A single isoleucine, set in a strand of the target, was the meeting point for the binder's own strand, the loop after it and its second helix. The target was a LytTR family transcriptional regulator from Olivibacter, possibly just one domain of it, and the binder was a 68-residue minibinder. All structures and outcomes here were predicted by computation, and none was measured.

Target sequence: MAEGRINAFGDTSILTKDGKKLPYNKRLENIMLALDPNSFFRANKQFIIAKRAIEGITIWFDNRLLVSLDTETPESLYVSKNRASEFRQWVAS

Starting design: MNKDFLVIDDEQYEKMEKYAKEAVAEFIEENPDLSPEELKKKAQQYYIMAWGYAFEELIEEEKEENEQ

Co-folded model of the target and the binder:
Amino acid sequence: MAEGRINAFGDTSILTKDGKKLPYNKRLENIMLALDPNSFFRANKQFIIAKRAIEGITIWFDNRLLVSLDTETPESLYVSKNRASEFRQWVAS
Amino acid sequence: MNKDFLVIDDEQYEKMEKYAKEAVAEFIEENPDLSPEELKKKAQQYYIMAWGYAFEELIEEEKEENEQ
Repeated sequence: MAEGRINAFGDTSILTKDGKKLPYNKRLENIMLALDPNSFFRANKQFIIAKRAIEGITIWFDNRLLVSLDTETPESLYVSKNRASEFRQWVAS
Repeated sequence: MNKDFLVIDDEQYEKMEKYAKEAVAEFIEENPDLSPEELKKKAQQYYIMAWGYAFEELIEEEKEENEQ
């Protein structure tokens, strides 16, 4: 009935620790171009994440990494096998 | 359906929330003639807009900080 209407206006939702989803009218690839890569990482096609939002990293099936954040996400956040080394280096830096 | 997400940290959230709340408070003060219902709708729209501006300012600040 009143489902998709409340979150239809942006290409991207900014997720906050208190569970807000704030619309932002740019695609992730364009957002990432503007962001500082020391502070943010394009984890996969669905997520850009702030380094300081990461609470944990678990080695997952198929050599993917499962990333735990300080906020709830709509889906589990994985970093692919091919990106895992890059991701770990970024987290440590 | 929004399938794409940007996750910000607690410090980033607090800066943007502070700015957005201050902007909404200023909007309310500047518009005493709006009905309560109109004010509520416009303040929510203004909050989202102010949040977007605060986010863009934040990313500019972080870029300058990391150029050192």

Binder residues 4 to 7 formed a strand between two target strands, making backbone hydrogen bonds with S13 and L15 on one side and Q46, I48 and A50 on the other. The binder's first helix lay near target T16 to K20, while its second covered target L22 to Y24 and reached L35. Each variant was built on the best design so far, the working design, and replaced it only if predicted to be better.

## Variant 1: F55N

F55N, in the second helix, was predicted to be harmful. The phenylalanine had rested against target I14 and Y24. Asparagine still reached both and added a hydrogen bond involving the backbone with Y24, but binder D9 lost its salt bridge to target R52. A polar amide was probably a poor cover for this hydrophobic patch.

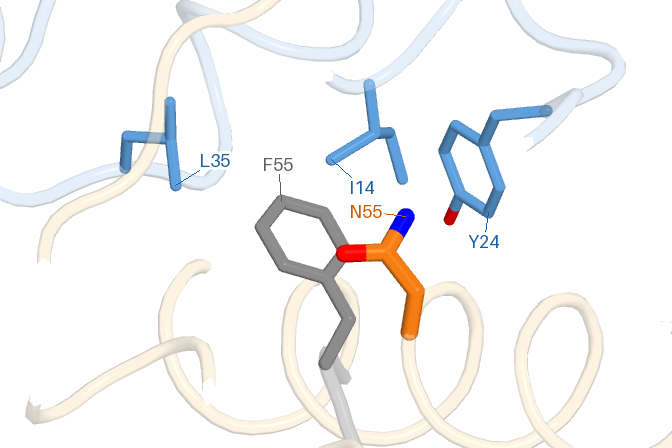
F55N, with the old side chain in gray, the new one in orange, and target I14, Y24 and L35 in blue. Here and below, any dashes link polar atoms that lie close in one sampled model; some don't hold up in repeat predictions, and the text doesn't count them.

## Variant 2: V7Y

With V7Y, predicted binding was far weaker. This strand valine had nestled among target L15, F47, I49 and L69, and the variant could no longer be placed reliably on the target. Tyrosine was likely too large for that hollow to let the strands pair.

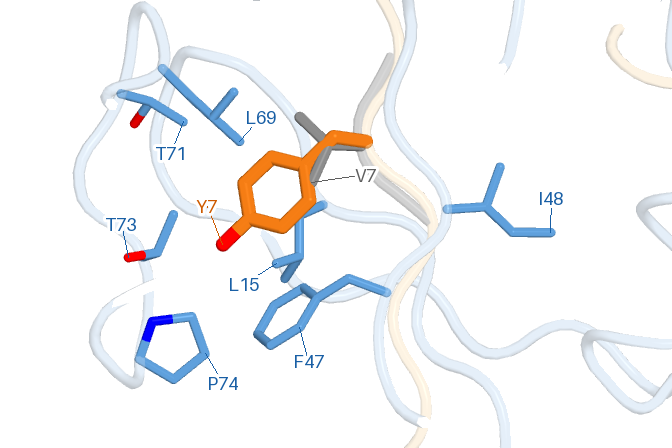
V7Y among target L15, F47, I48, L69 and P74.

## Variant 3: L6A+I8H+N66T

The calculation strongly disfavored L6A+I8H+N66T. Binder L6 had touched target I14, F40 and I48, loop residue I8 had also met I14, and N66 had hydrogen-bonded to target D36 from the second helix. No dependable binding arrangement remained. Lost hydrophobic contact around the strand was a plausible cause, though no substitution could be blamed alone.

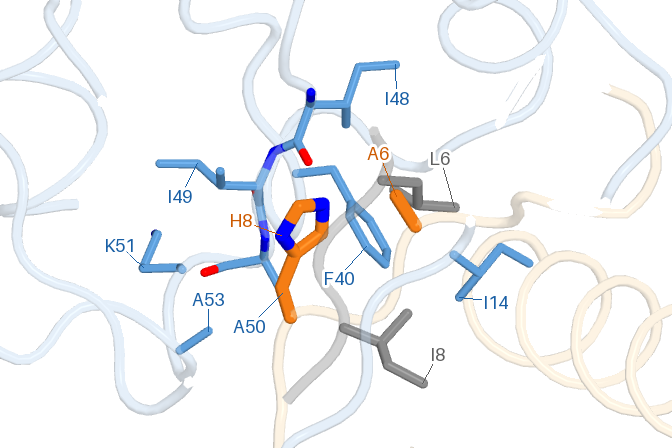
L6A+I8H laid onto the earlier design's pose, near target I14, F40 and I48.

## Variant 4: L6Q+K63R

L6Q+K63R gave a much poorer predicted binder. Glutamine brought a polar group to the strand's hydrophobic contact with target I14, F40 and I48, while arginine replaced a second-helix lysine bonded to the backbone of target A34. The binder's placement became uncertain. L6Q was the more drastic change chemically, but it was not tested alone.

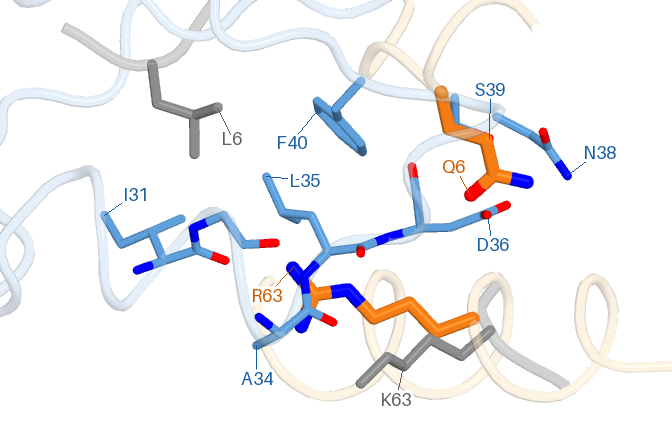
L6Q+K63R laid onto the earlier design's pose, with target I31, A34, L35, D36 and F40.

## Variant 5: F5Y

F5Y was predicted to be harmless, but brought no gain and was not kept. Like phenylalanine, tyrosine lay against target S13, L15, F47 and P74 and preserved the strand pairing. The site appeared to accommodate the extra hydroxyl without making use of it.

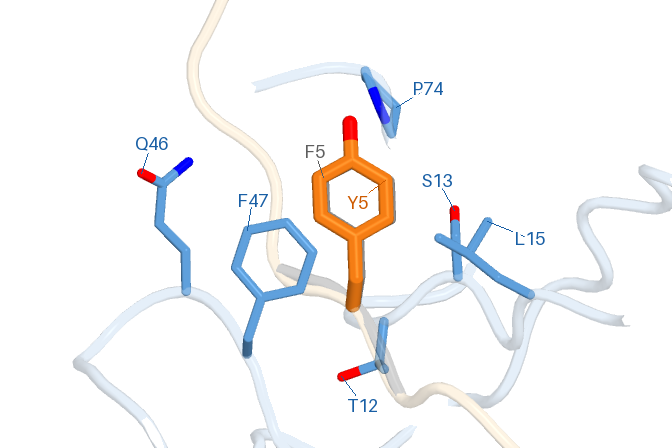
F5Y beside target S13, L15, F47 and P74.

## Variant 6: D4K+F5E+L6F

Predicted binding fell sharply with D4K+F5E+L6F. All of these strand residues had paired with the target's backbone, and their side chains had met target L28, F47 and I48, among others. The variant found no convincing position. Reversing a charge, trading a ring for a carboxylate and enlarging position 6 could each have contributed.

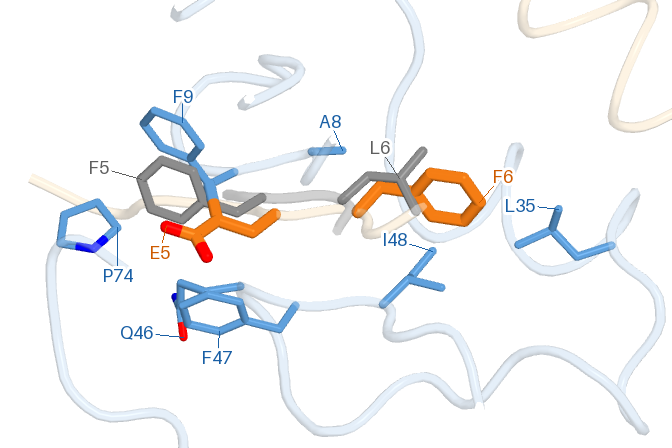
F5E+L6F with target L35, Q46, F47, I48 and P74.

## Variant 7: N2S+L6V+E62Q

N2S+L6V+E62Q was favored by the calculation and became the working design. Binder V6 kept the backbone pairing and the contact with target I48, exchanging I14 and F40 for I31. Valine's branched side chain generally suits strands.

In the second helix, E62 had only grazed the target, whereas Q62 settled against target D36 and hydrogen-bonded to its backbone. Removing a negative charge beside that aspartate may have helped. Binder S2 gave up the hydrogen bond to target S13. The credit belonged to the set as a whole.

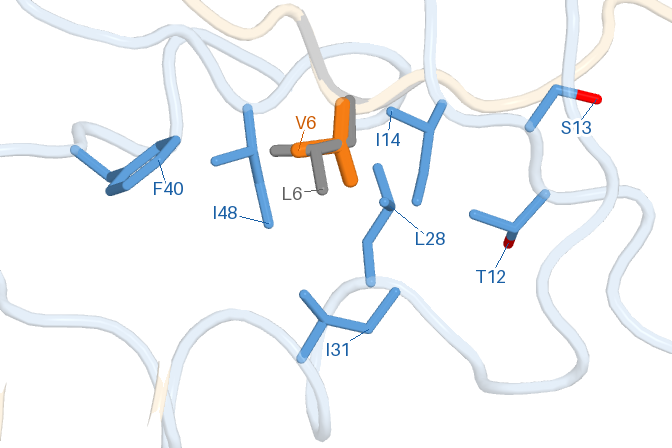
L6V among target I14, I31, F40 and I48.

## Variant 8: D4N+F5Y

D4N+F5Y left predicted binding about the same and was not adopted. Both strand residues held their backbone hydrogen bonds, N4 added a contact with target T12, and Y5 kept the phenylalanine's neighbors. Preserving shape here seemed to matter more than the charge at position 4.

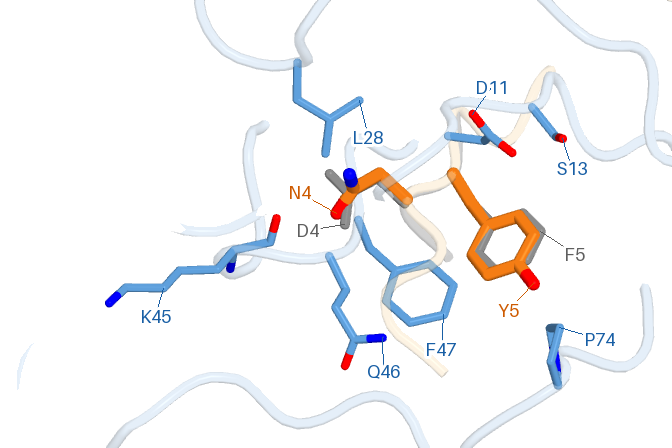
D4N+F5Y near target D11, S13, L28, F47 and P74.

## Variant 9: I8V+Y13D

I8V+Y13D made a better predicted binder, and both substitutions were carried forward. In the loop, I8 had touched target I14 and T16 and paired with L15. V8 instead met target F40 and made a backbone hydrogen bond with K17.

In the first helix, Y13 had contacted target T16 and D18, while D13 leaned on target K17 and bonded to its backbone. The smaller residues may have let this corner settle around the lysine, although binder D10 and E17 lost salt bridges. Neither substitution was tested separately.

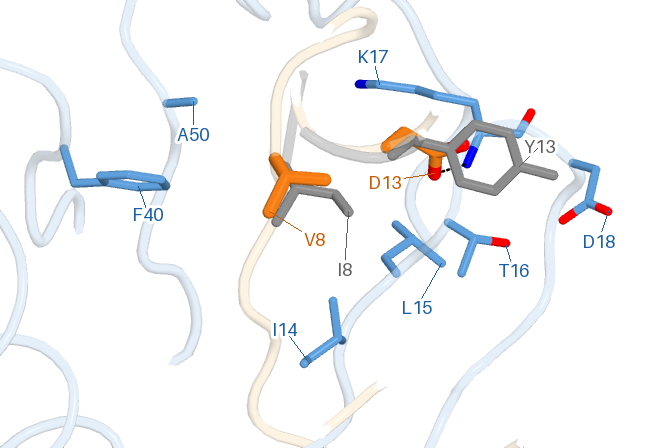
I8V+Y13D with target I14, T16, K17, D18 and F40.

## Variant 10: I59G

Predicted binding was weaker with I59G. Isoleucine had covered target A34 and L35 from the second helix, and glycine only brushed A34. Removing the side chain probably cost both hydrophobic contact and helix stability.

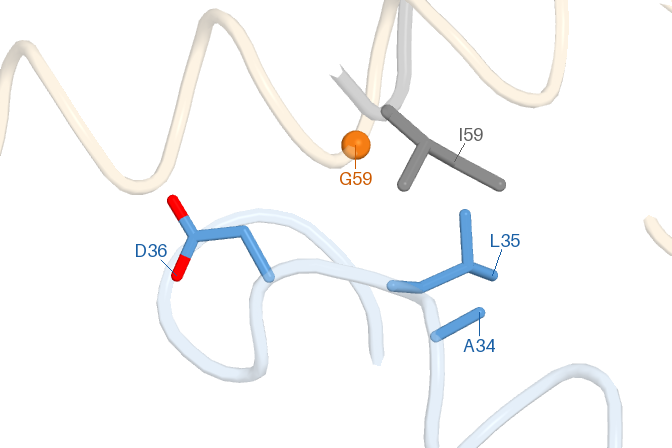
I59G opposite target A34, L35 and D36.

## Variant 11: D4N

On its own, D4N was predicted to be harmless, and the working design stayed unchanged. Asparagine reproduced the aspartate's backbone bonds with target D11 and S13 and its contacts with T12 and L28. None of these apparently needed a negative charge.

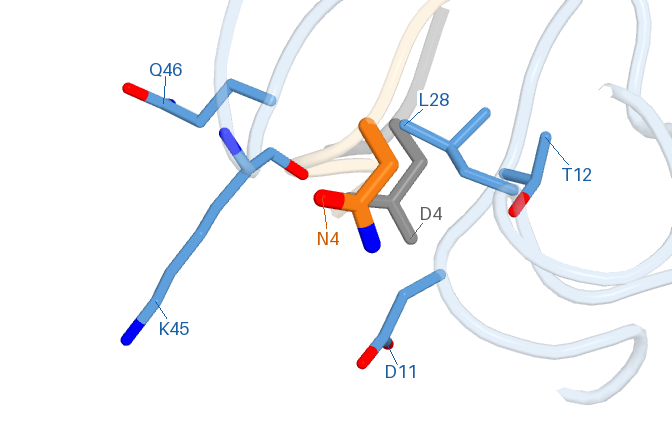
D4N next to target D11, T12 and L28.

## Variant 12: I48L

I48L, in the binder's second helix, was predicted to be very harmful. Isoleucine had sat against target P23, but leucine merely skimmed L22 and P23. Farther away, binder V8 and D13 lost their hydrogen bonds with target K17. Moving a methyl branch may have been enough to change how the helix was seated.

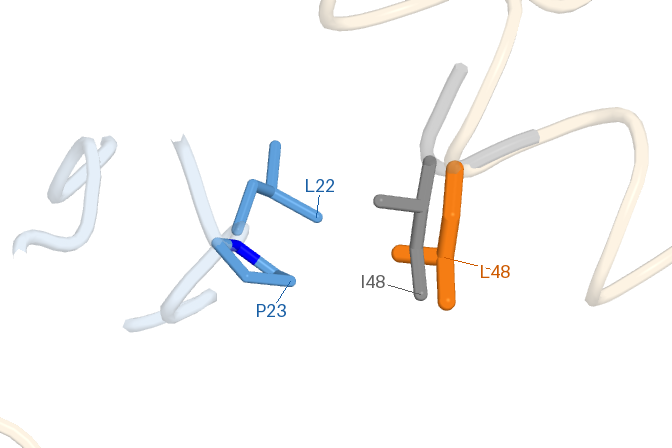
Binder I48L beside target L22 and P23.

## Variant 13: F55Y

F55Y was heavily disfavored by the calculation. In the working design, F55 reached target I14, Y24, I31 and L35, and tyrosine retained only I14 and Y24. Binder D9 and E11 also lost contact with target R52. The hydroxyl was presumably hard to accommodate in such nonpolar surroundings.

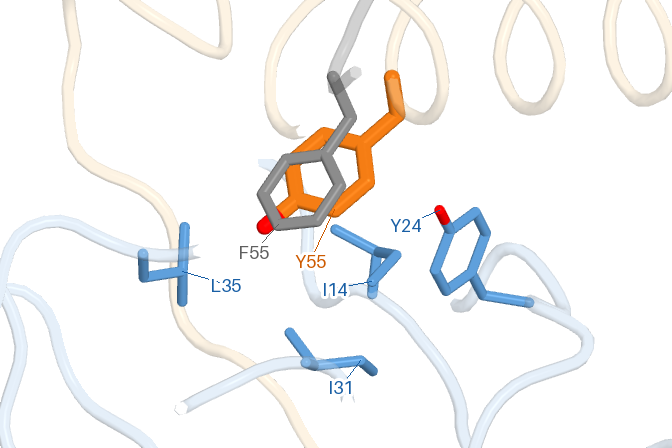
F55Y among target I14, Y24, I31 and L35.

## Variant 14: D9N+Y47T

D9N+Y47T produced a far poorer predicted binder. In the loop, N9 still touched target R52 and added A53, but no longer offered the arginine an opposite charge. In the second helix, Y47 had lain across target K20 and L22, whereas the short threonine made no lasting contact. Either loss could have mattered.

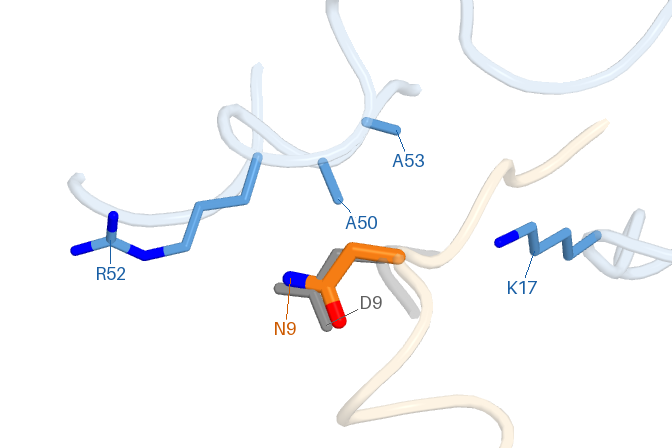
D9N near target K17, A50, R52 and A53.

## Variant 15: E17Y

E17Y, in the first helix, was predicted to be harmful. It removed a negative charge close to target D18, which might have been expected to help. However, tyrosine found no stable partner, binder Y47 left target K20 and L22, and binder W51 left target I14. Those indirect losses may have outweighed any relief from repulsion.

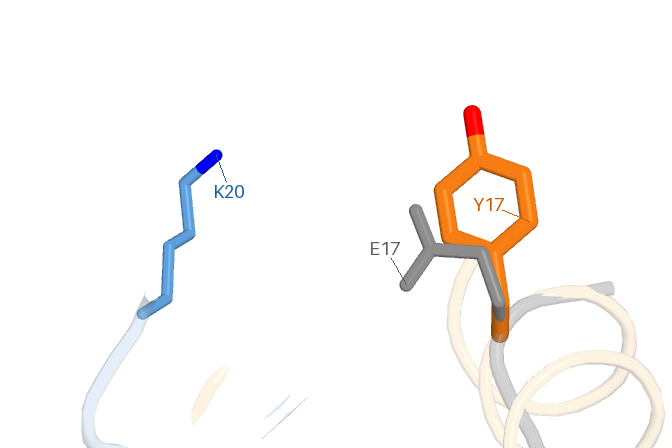
E17Y with target K20.

## Variant 16: F55L

Predicted binding was stronger with F55L, which joined the working design. Leucine touched target I14 and Y24 and gave up I31 and L35. Asparagine and tyrosine had those same partners, so the contacts alone did not explain the gain. A compact side chain with no polar group may simply have suited the patch best.

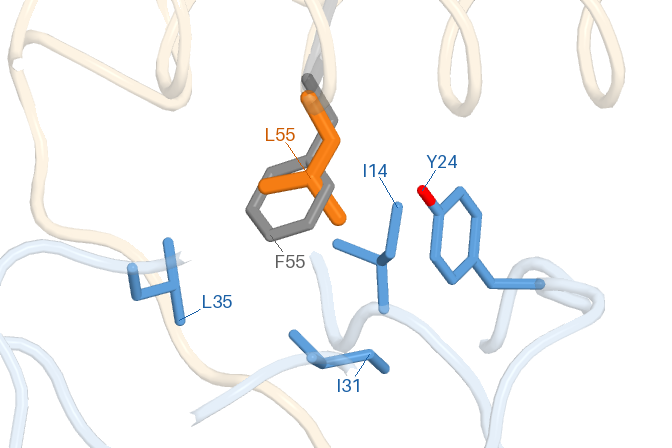
F55L with target I14, Y24, I31 and L35.

## Variant 17: Q44R

Q44R made predicted binding much weaker. Neither residue at this second-helix position held a consistent contact with the target, leaving no direct explanation. Elsewhere, binder V8 and L58 lost touch with target F40 and V8 lost its bond to target K17, suggesting a wider shift.

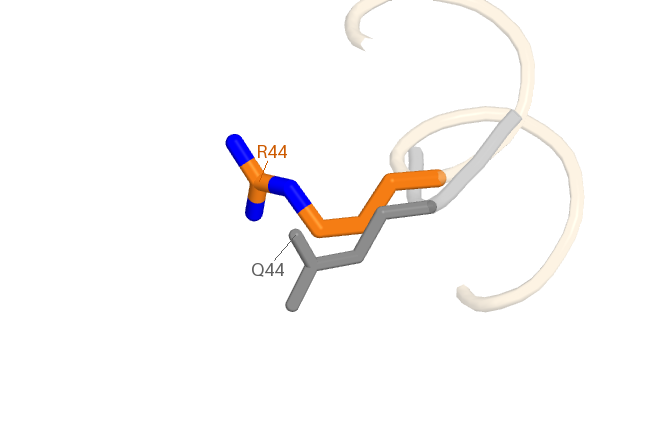
Q44R, with no target residue close enough to be drawn.

## Variant 18: D4N+D13E

The calculation disfavored D4N+D13E. Binder N4 kept its strand pairing but lost target T12. E13 kept the bond to the backbone of target K17, yet its longer side chain brought a negative charge close to target D18. Since D4N had been neutral earlier, D13E was the likelier cause.

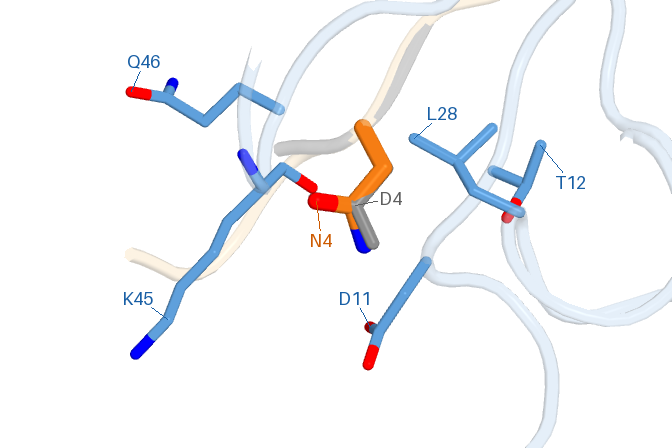
D4N alongside target D11, T12, L28, K45 and Q46.

## The resulting design

Variant 16 was the best overall. Carrying N2S+L6V+I8V+Y13D+F55L+E62Q, it was a far better predicted binder than the start, with a confidently modelled interface.

Final sequence: MSKDFVVVDDEQDEKMEKYAKEAVAEFIEENPDLSPEELKKKAQQYYIMAWGYALEELIEEQKEENEQ

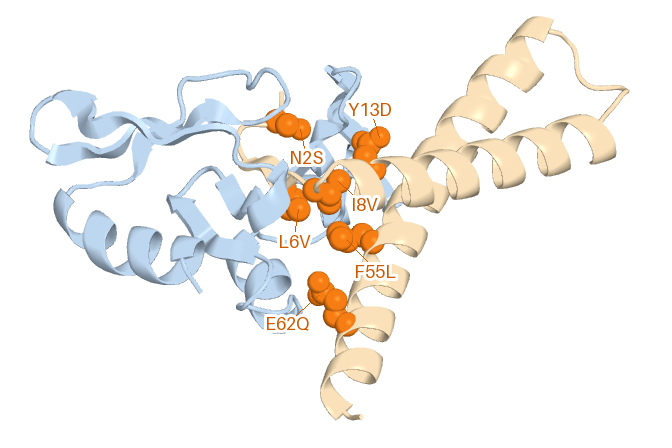
The whole final complex, with the target in pale blue, the binder in pale orange and the side chains that differ from the start as orange spheres.

## What this target wants

The predictions favored a binder strand at positions 4 to 7, paired with the target along both edges. Position 4 accepted aspartate or asparagine, and position 5 accepted phenylalanine or tyrosine against target F47 and P74. Valines suited positions 6 and 7. Tyrosine at 7 was strongly disfavored, as were combinations placing alanine, glutamine or phenylalanine at 6.

Along the second helix, the calculation favored well-fitted hydrophobic side chains: Y47 and W51 over target L22, I48 on target P23, L55 against target I14 and Y24, and I59 over target A34 and L35. It argued against polar groups at 55, glycine at 59, leucine at 48 and arginine at 44.

Around that core, the best predicted design placed binder V8 on target F40, binder D9 and E11 beside target R52, and binder D13 and Q62 on the backbones of target K17 and D36, respectively. These positions were never tested singly, but the predictions leaned toward a short side chain at 13, a neutral one at 62, and acidic residues facing the target's arginine.